Shaping a minibinder against a blue-light sensor

The target was a Paracoccus protein of the family known as sensors of blue light using FAD.

Target sequence: MNAHSFVLYRSETSLTPKSDVTRAMIGCARRSNLEQSLTGFLHHDDGIFFHWLEGDGDNLSLTMERIGRDPRHRNLVTLASGPLPQRRFPDCPMGYSTQSDYSLLRWMADHAVTVREQSAYAMALLSFLEERAGTPGHCQTGSQPSRSIWRAKASM

Starting binder, 63 residues: MKAKVTIEIEARESFGSTLYSLKVTVDVDGEEYMMEGEARDDNSSRLKEMPELVAYFIRKVLQ

Backbone model:
Amino acid sequence: MNAHSFVLYRSETSLTPKSDVTRAMIGCARRSNLEQSLTGFLHHDDGIFFHWLEGDGDNLSLTMERIGRDPRHRNLVTLASGPLPQRRFPDCPMGYSTQSDYSLLRWMADHAVTVREQSAYAMALLSFLEERAGTPGHCQTGSQPSRSIWRAKASM
Amino acid sequence: MKAKVTIEIEARESFGSTLYSLKVTVDVDGEEYMMEGEARDDNSSRLKEMPELVAYFIRKVLQ
Repeated sequence: MNAHSFVLYRSETSLTPKSDVTRAMIGCARRSNLEQSLTGFLHHDDGIFFHWLEGDGDNLSLTMERIGRDPRHRNLVTLASGPLPQRRFPDCPMGYSTQSDYSLLRWMADHAVTVREQSAYAMALLSFLEERAGTPGHCQTGSQPSRSIWRAKASM
Repeated sequence: MKAKVTIEIEARESFGSTLYSLKVTVDVDGEEYMMEGEARDDNSSRLKEMPELVAYFIRKVLQ
């Protein structure tokens, strides 16, 4: 059964990586994604967003319309979209990383991506995002890691 | 072996600063490799890093 769709896009952004404003936006996006059963990962690389978003096709379409109207985005380009048999970020309502966590530019240089086909570039970018999601802490809502959880257990 | 390196740099206005876009392609005997990325004009460490990464990428492809 084909239950989901995906969109991979890039856009310019006025937001500063890891700023308070950006963290608030990530938190709002995470809450909205949870309500609409969307998952994905956002990489914020020096004024550019690279974002994979997946889930129910109607909810995804509505979310992409909201993103396209947000004045903090400019020059949004869809890099790939289509049906998705199985989620790529199933445990990640709104993952987030920046160039200080790992630079996409450096990753591209390391991986020498062949680019004869648009699908090859989109697949490489997906692989980069999946690697970021595999790093602990990147699939949070943009909140500070909770130190009290494991400290409270150690105190007992 | 024949290799061709193309370096494209574009600059455009983005939210009150300049956004530099870099695309480097290396064609080795018909197989094309690419790296690309962006940097804002107020990110000096990123701007210093870009030329070094381009040189590194070219060397890696040609090995």

The site included a target helix carrying L105, R106, A109 and D110, the following loop from A112 to R116, and nearby Y121. It extended to an acidic turn at D45 and D46 and a patch around E12 and R74. The binder met it with three strands, a helix and connecting loops. All structures and outcomes here are computed predictions, untested by experiment. Each trial was compared with the best design so far, called the reference.

The first trial changed E to G at position 31 and K to D at position 60. E31 had rested against target T114, and K60 had hydrogen-bonded to the backbone of target D110. The variant ranked worse. Neither new residue held a steady contact, and binder Y56 lost its hydrogen bond to D110. A removed side chain and a negative charge near D110 could each have contributed.

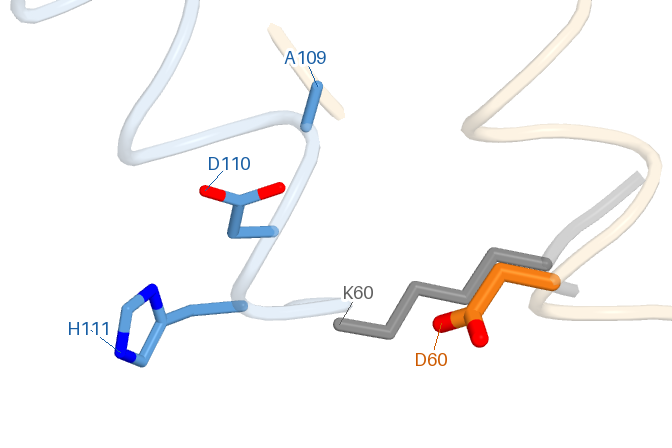
K to D at position 60 near target A109, D110 and H111, with the old side chain gray, the new one orange and target residues blue. These views use one predicted model apiece and draw its polar contacts as dashes; a bond that most other predictions lack is treated as absent in the text.

Next came A to G at position 39, a strand residue that only grazed target D46. The ranking held level. Glycine was just as peripheral, suggesting that the methyl group had contributed little.

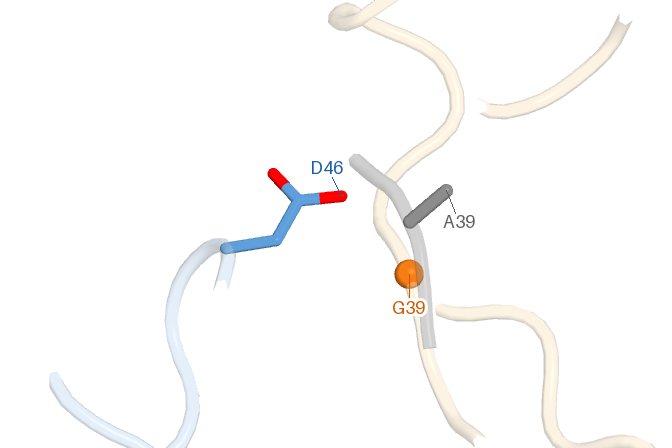
A to G at position 39 beside target D46.

Y to F at position 33 removed the hydroxyl from a ring lying against target A112 and T114. Predicted binding was essentially unchanged. Phenylalanine kept both contacts, so the hydroxyl appeared dispensable.

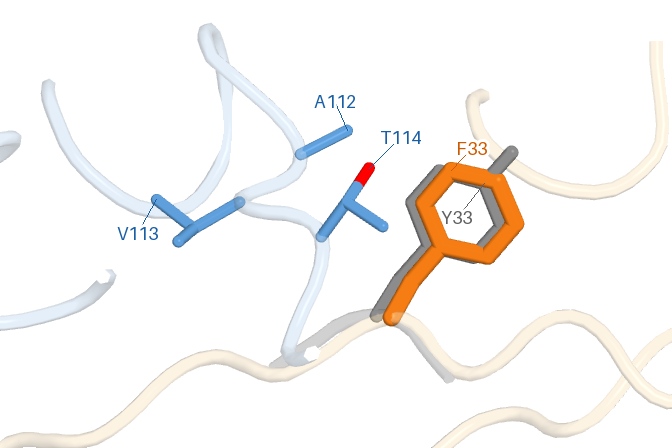
Y to F at position 33 with target A112, V113 and T114.

The fourth trial combined E to Y at position 32 with M to Y at position 34. These strand residues made backbone hydrogen bonds to target V115 and V113, respectively, and M34 also touched target V115 and Y121. The pair ranked about the same. Both bonds survived, as expected of main-chain pairing, although position 32 lost its packing against V115.

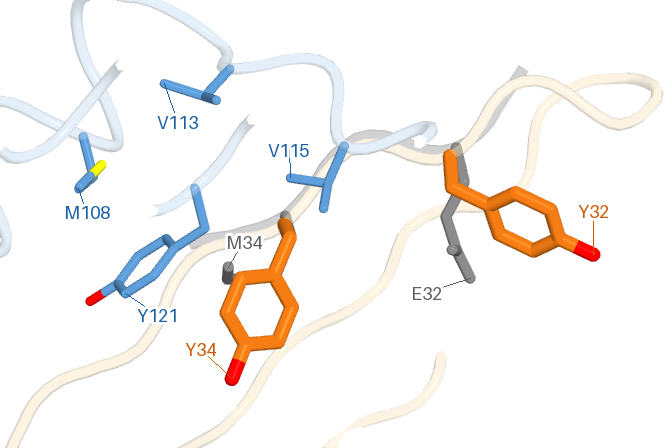
M to Y at position 34 and E to Y at position 32, with target M108, V113, V115 and Y121.

E to Q at position 36 was then tried with Y to E at position 56. E36 had leaned on target Y121, while Y56, in the helix, touched target A109 and hydrogen-bonded to D110. This design ranked higher and became the reference. Q36 kept the Y121 contact, and E56 formed a salt bridge with target R106, despite lying near the like-charged D110. Either that bridge or the removal of charge beside Y121 may have helped.

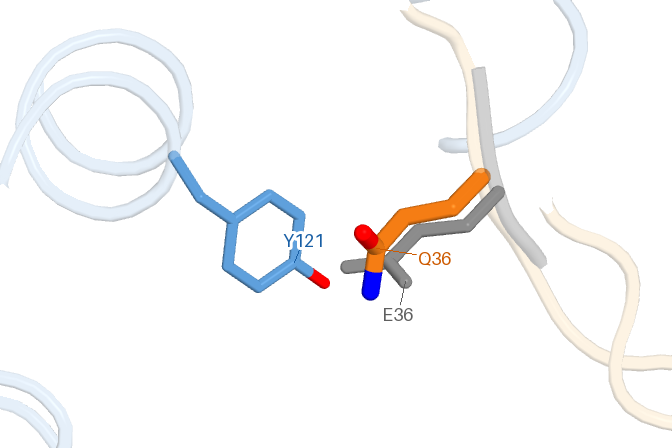
E to Q at position 36 beside target Y121.

The sixth trial made Y to N at position 33, replacing the ring beside target A112 and T114. The result was a predicted gain, and N33 was carried forward. Asparagine touched A112 and V113 and hydrogen-bonded to T114. Since neither tyrosine nor phenylalanine made that bond, a short polar side chain probably suited this loop better.

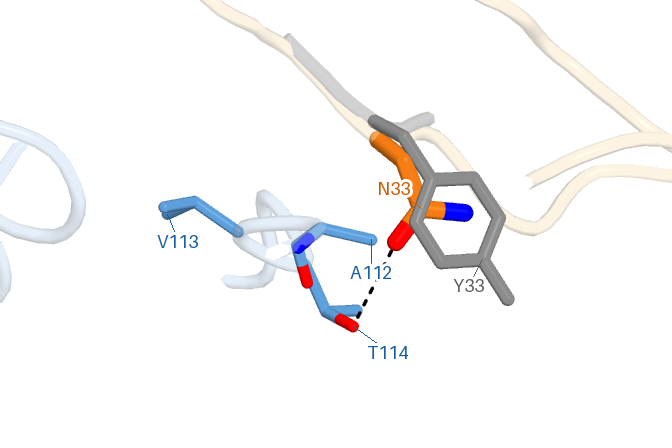
Y to N at position 33 with target A112, V113 and T114.

K to R at position 60 altered the residue bonded to the backbone of target D110. The ranking scarcely moved, and lysine stayed. Arginine still touched D110 without the hydrogen bond, so either long, positive side chain seemed acceptable.

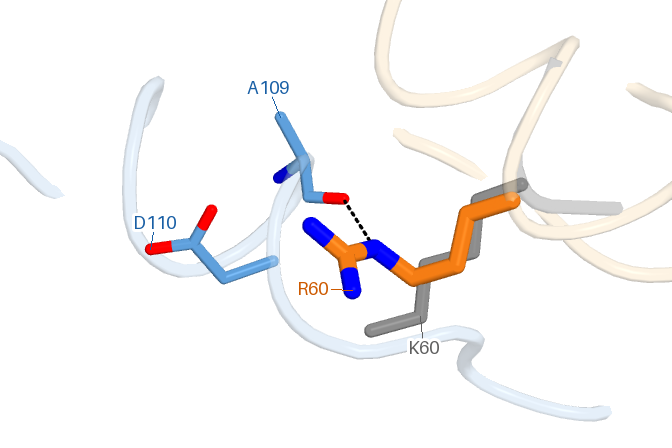
K to R at position 60 near target A109 and D110.

Three substitutions followed together: F to Q at position 15, M to Y at position 35 and E to W at position 56. F15, in a loop, had covered target E12, T13, S14, H73 and R74. M35 had nestled against target L105, M108 and A109, and E56 had paired with R106. Predicted binding was far weaker. The binder could not be placed reliably, leaving no contacts to interpret. Bulky rings may have crowded the target helix, but no single substitution could be blamed.

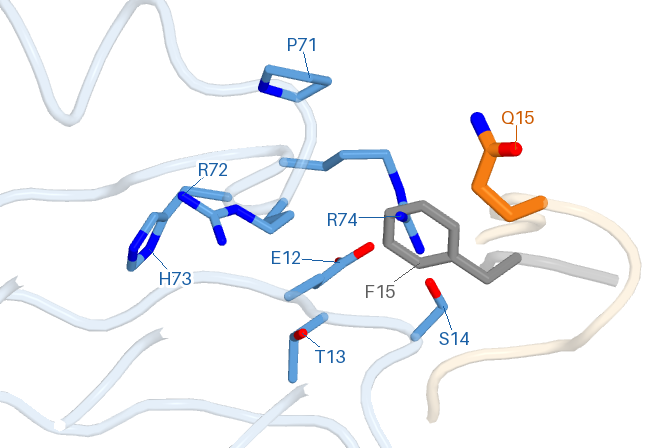
F to Q at position 15, with target E12 to S14 and P71 to R74.

The ninth trial changed F to D at position 15 alone, removing the ring from the patch around target E12 and R74. It ranked level with the reference and was not kept. Aspartate formed a salt bridge with R74 but sat near the negative E12. The new attraction may have offset both that repulsion and the lost packing.

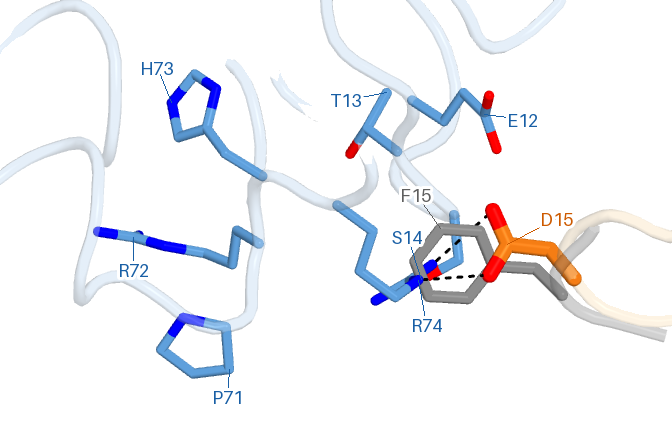
D in place of F at position 15, beside target E12 to S14 and P71 to R74.

The next trial joined A to V at position 39, D to S at position 42 and E to R at position 56. A39 had brushed target D46, D42 had no lasting target contact, and E56 lay between its partner R106 and D110. Predicted binding was stronger, and all three entered the reference. R56 formed a salt bridge with D110, while V39 remained marginal and S42 stayed clear of the target. Binder R40 also gained hydrogen bonds to the backbone of target D46 and G47. Pairing with D110 without the earlier repulsion is a plausible reason, though it was never tested alone.

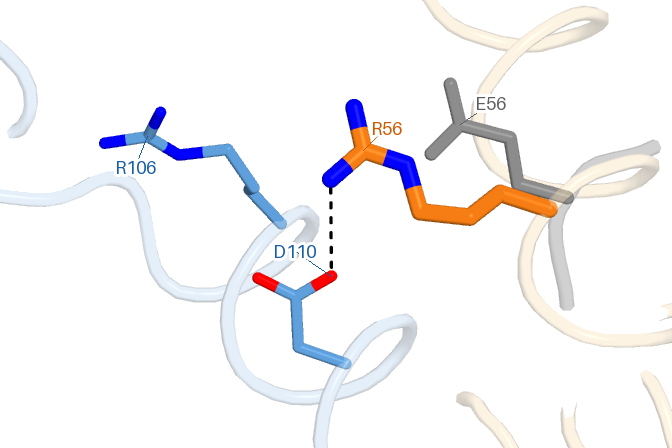
E to R at position 56 with target R106 and D110.

K to R at position 60 was tried again, with lysine now touching target D110, H111 and A112. There was no appreciable predicted change. Arginine hydrogen-bonded to the D110 backbone but gave up the other two neighbors, apparently an even exchange.

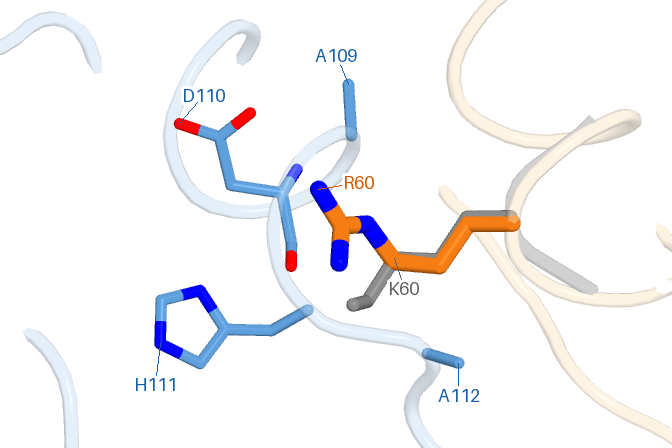
K to R at position 60 with target A109 to A112.

The twelfth trial paired L to K at position 22 with K to Y at position 60. L22, on the second strand, had contacted target L105, and K60 had lain along target D110 to A112. The variant ranked far lower. Its placement was too uncertain to assign contacts. A charge in place of leucine could have disturbed the hydrophobic interface or the binder's own fold, but the tyrosine may share responsibility.

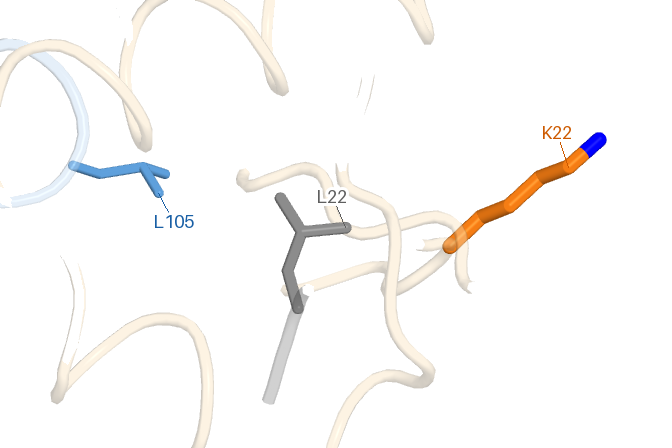
L to K at position 22 beside target L105, with the variant overlaid on the earlier design's pose.

F to W at position 15 enlarged the ring over target E12, T13, S14 and R74. It ranked neither better nor worse. Tryptophan kept those contacts, reached target H73 and hydrogen-bonded to the E12 backbone. The contacts do not explain why this brought no gain.

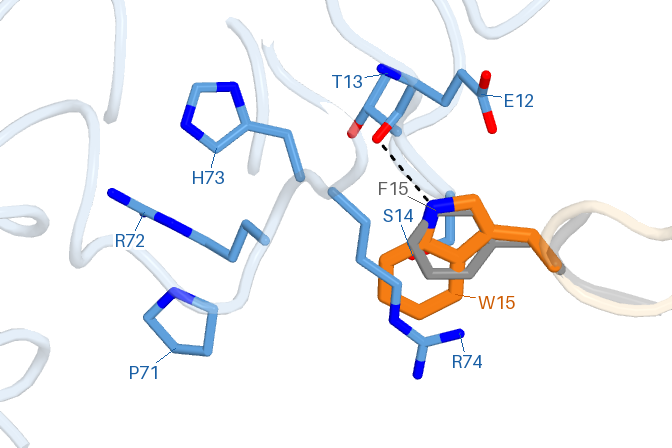
F to W at position 15, with target E12 to S14 and P71 to R74.

S to H at position 14 then accompanied R to S at position 40. Binder S14 had hydrogen-bonded to target E12, and R40 to target D46 and G47. The ranking was little changed. H14 rested against E12 and G47, while S40 had no steady contact. Either the lost bonds mattered little or histidine's packing compensated.

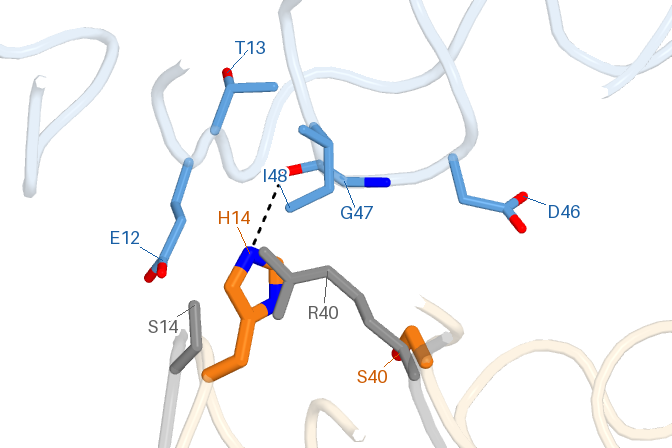
R to S at position 40 and S to H at position 14, with target E12, T13 and D46 to I48.

The fifteenth trial made E to Y at position 32, Q to M at position 36 and L to E at position 53. E32 had paired with the backbone of target V115, Q36 had touched Y121, and L53 had sat against target L105, R106 and A109. A large predicted loss followed. Y32 kept the backbone bond and M36 still met Y121, but E53 lost A109, and binder M34 lost target M108 and V113. Because Y32 had been tolerated in an earlier pair, a charge against the helix's hydrophobic face is the leading suspect, though M36 cannot be excluded.

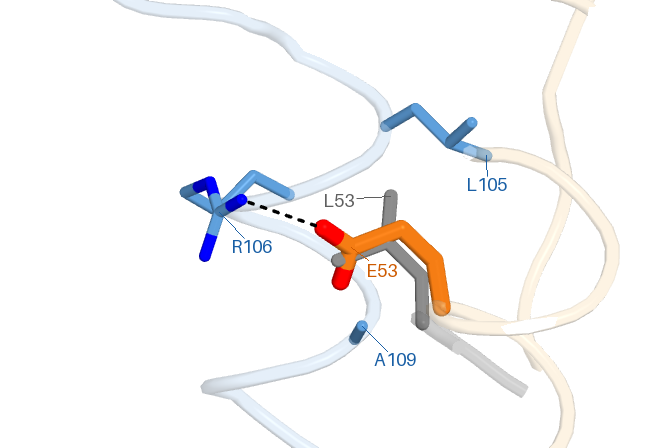
L to E at position 53 with target L105, R106 and A109.

R to E at position 40 reversed the charge beside target D46 and G47. The variant ranked about equal to the reference. Glutamate touched both and kept the hydrogen bond from its own backbone to D46, while the bonds to the target backbone disappeared. As with serine, this suggested that arginine was not essential here.

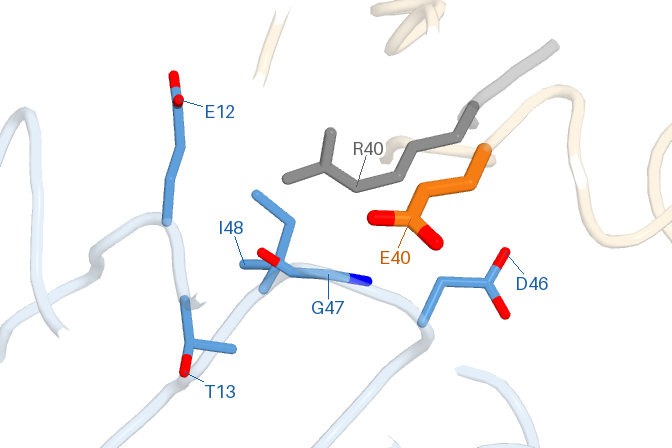
R to E at position 40, with target E12, T13 and D46 to I48.

F to K at position 15 replaced the ring lying on target E12, T13, S14 and R74. Predicted binding was weaker. Lysine retained only R74, a like charge. Tryptophan had preserved the packing and aspartate had traded it for a salt bridge, so lysine probably suffered from offering neither.

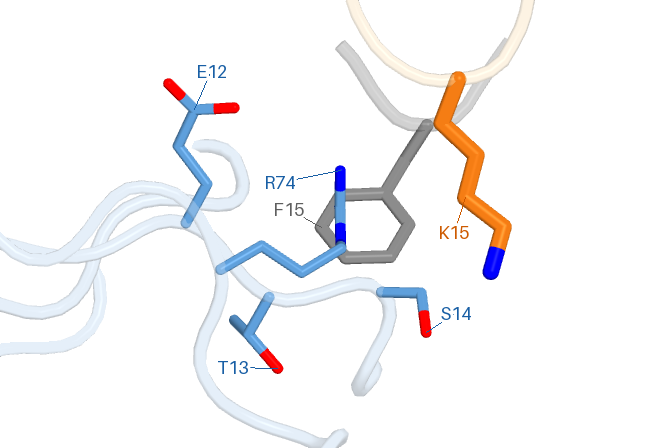
F to K at position 15 with target E12, T13, S14 and R74.

The best design overall came from the tenth trial and carried N33, Q36, V39, S42 and R56. It ranked far better than the start, with a confidently predicted interface.

Final sequence: MKAKVTIEIEARESFGSTLYSLKVTVDVDGEENMMQGEVRDSNSSRLKEMPELVARFIRKVLQ

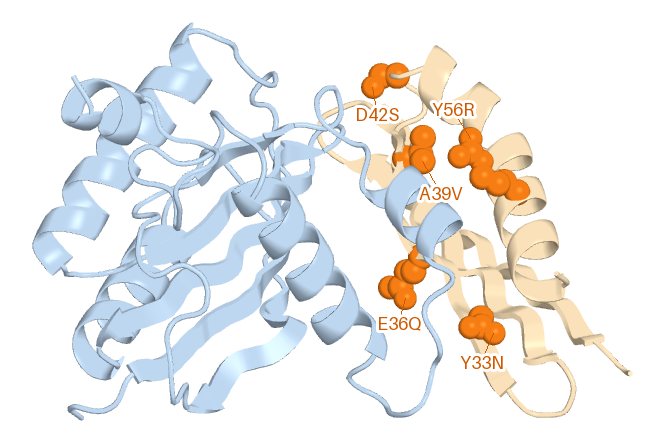
The final complex, with the target pale blue, the binder pale orange and side chains that differ from the start as orange spheres.

The predictions favor a binder that pairs its backbone at positions 32 and 34 with target V115 and V113, with a short polar residue at 33 to hydrogen-bond to T114. The best design met the hydrophobic face around target L105, M108 and A109 with L22, M35 and L53, and Y121 with M34 and Q36. Long, positive side chains at 56 and 60 appear to suit target D110, although glutamate at 56 could pair with R106 instead. Position 15 accepts an aromatic ring or aspartate beside target R74, and position 40 is permissive. The clearest thing to avoid is lysine at 15. Charges at 22 or 53, large rings at 35 and 56, and aspartate or tyrosine at 60 also warrant caution, though their predicted losses came only in combination with other substitutions.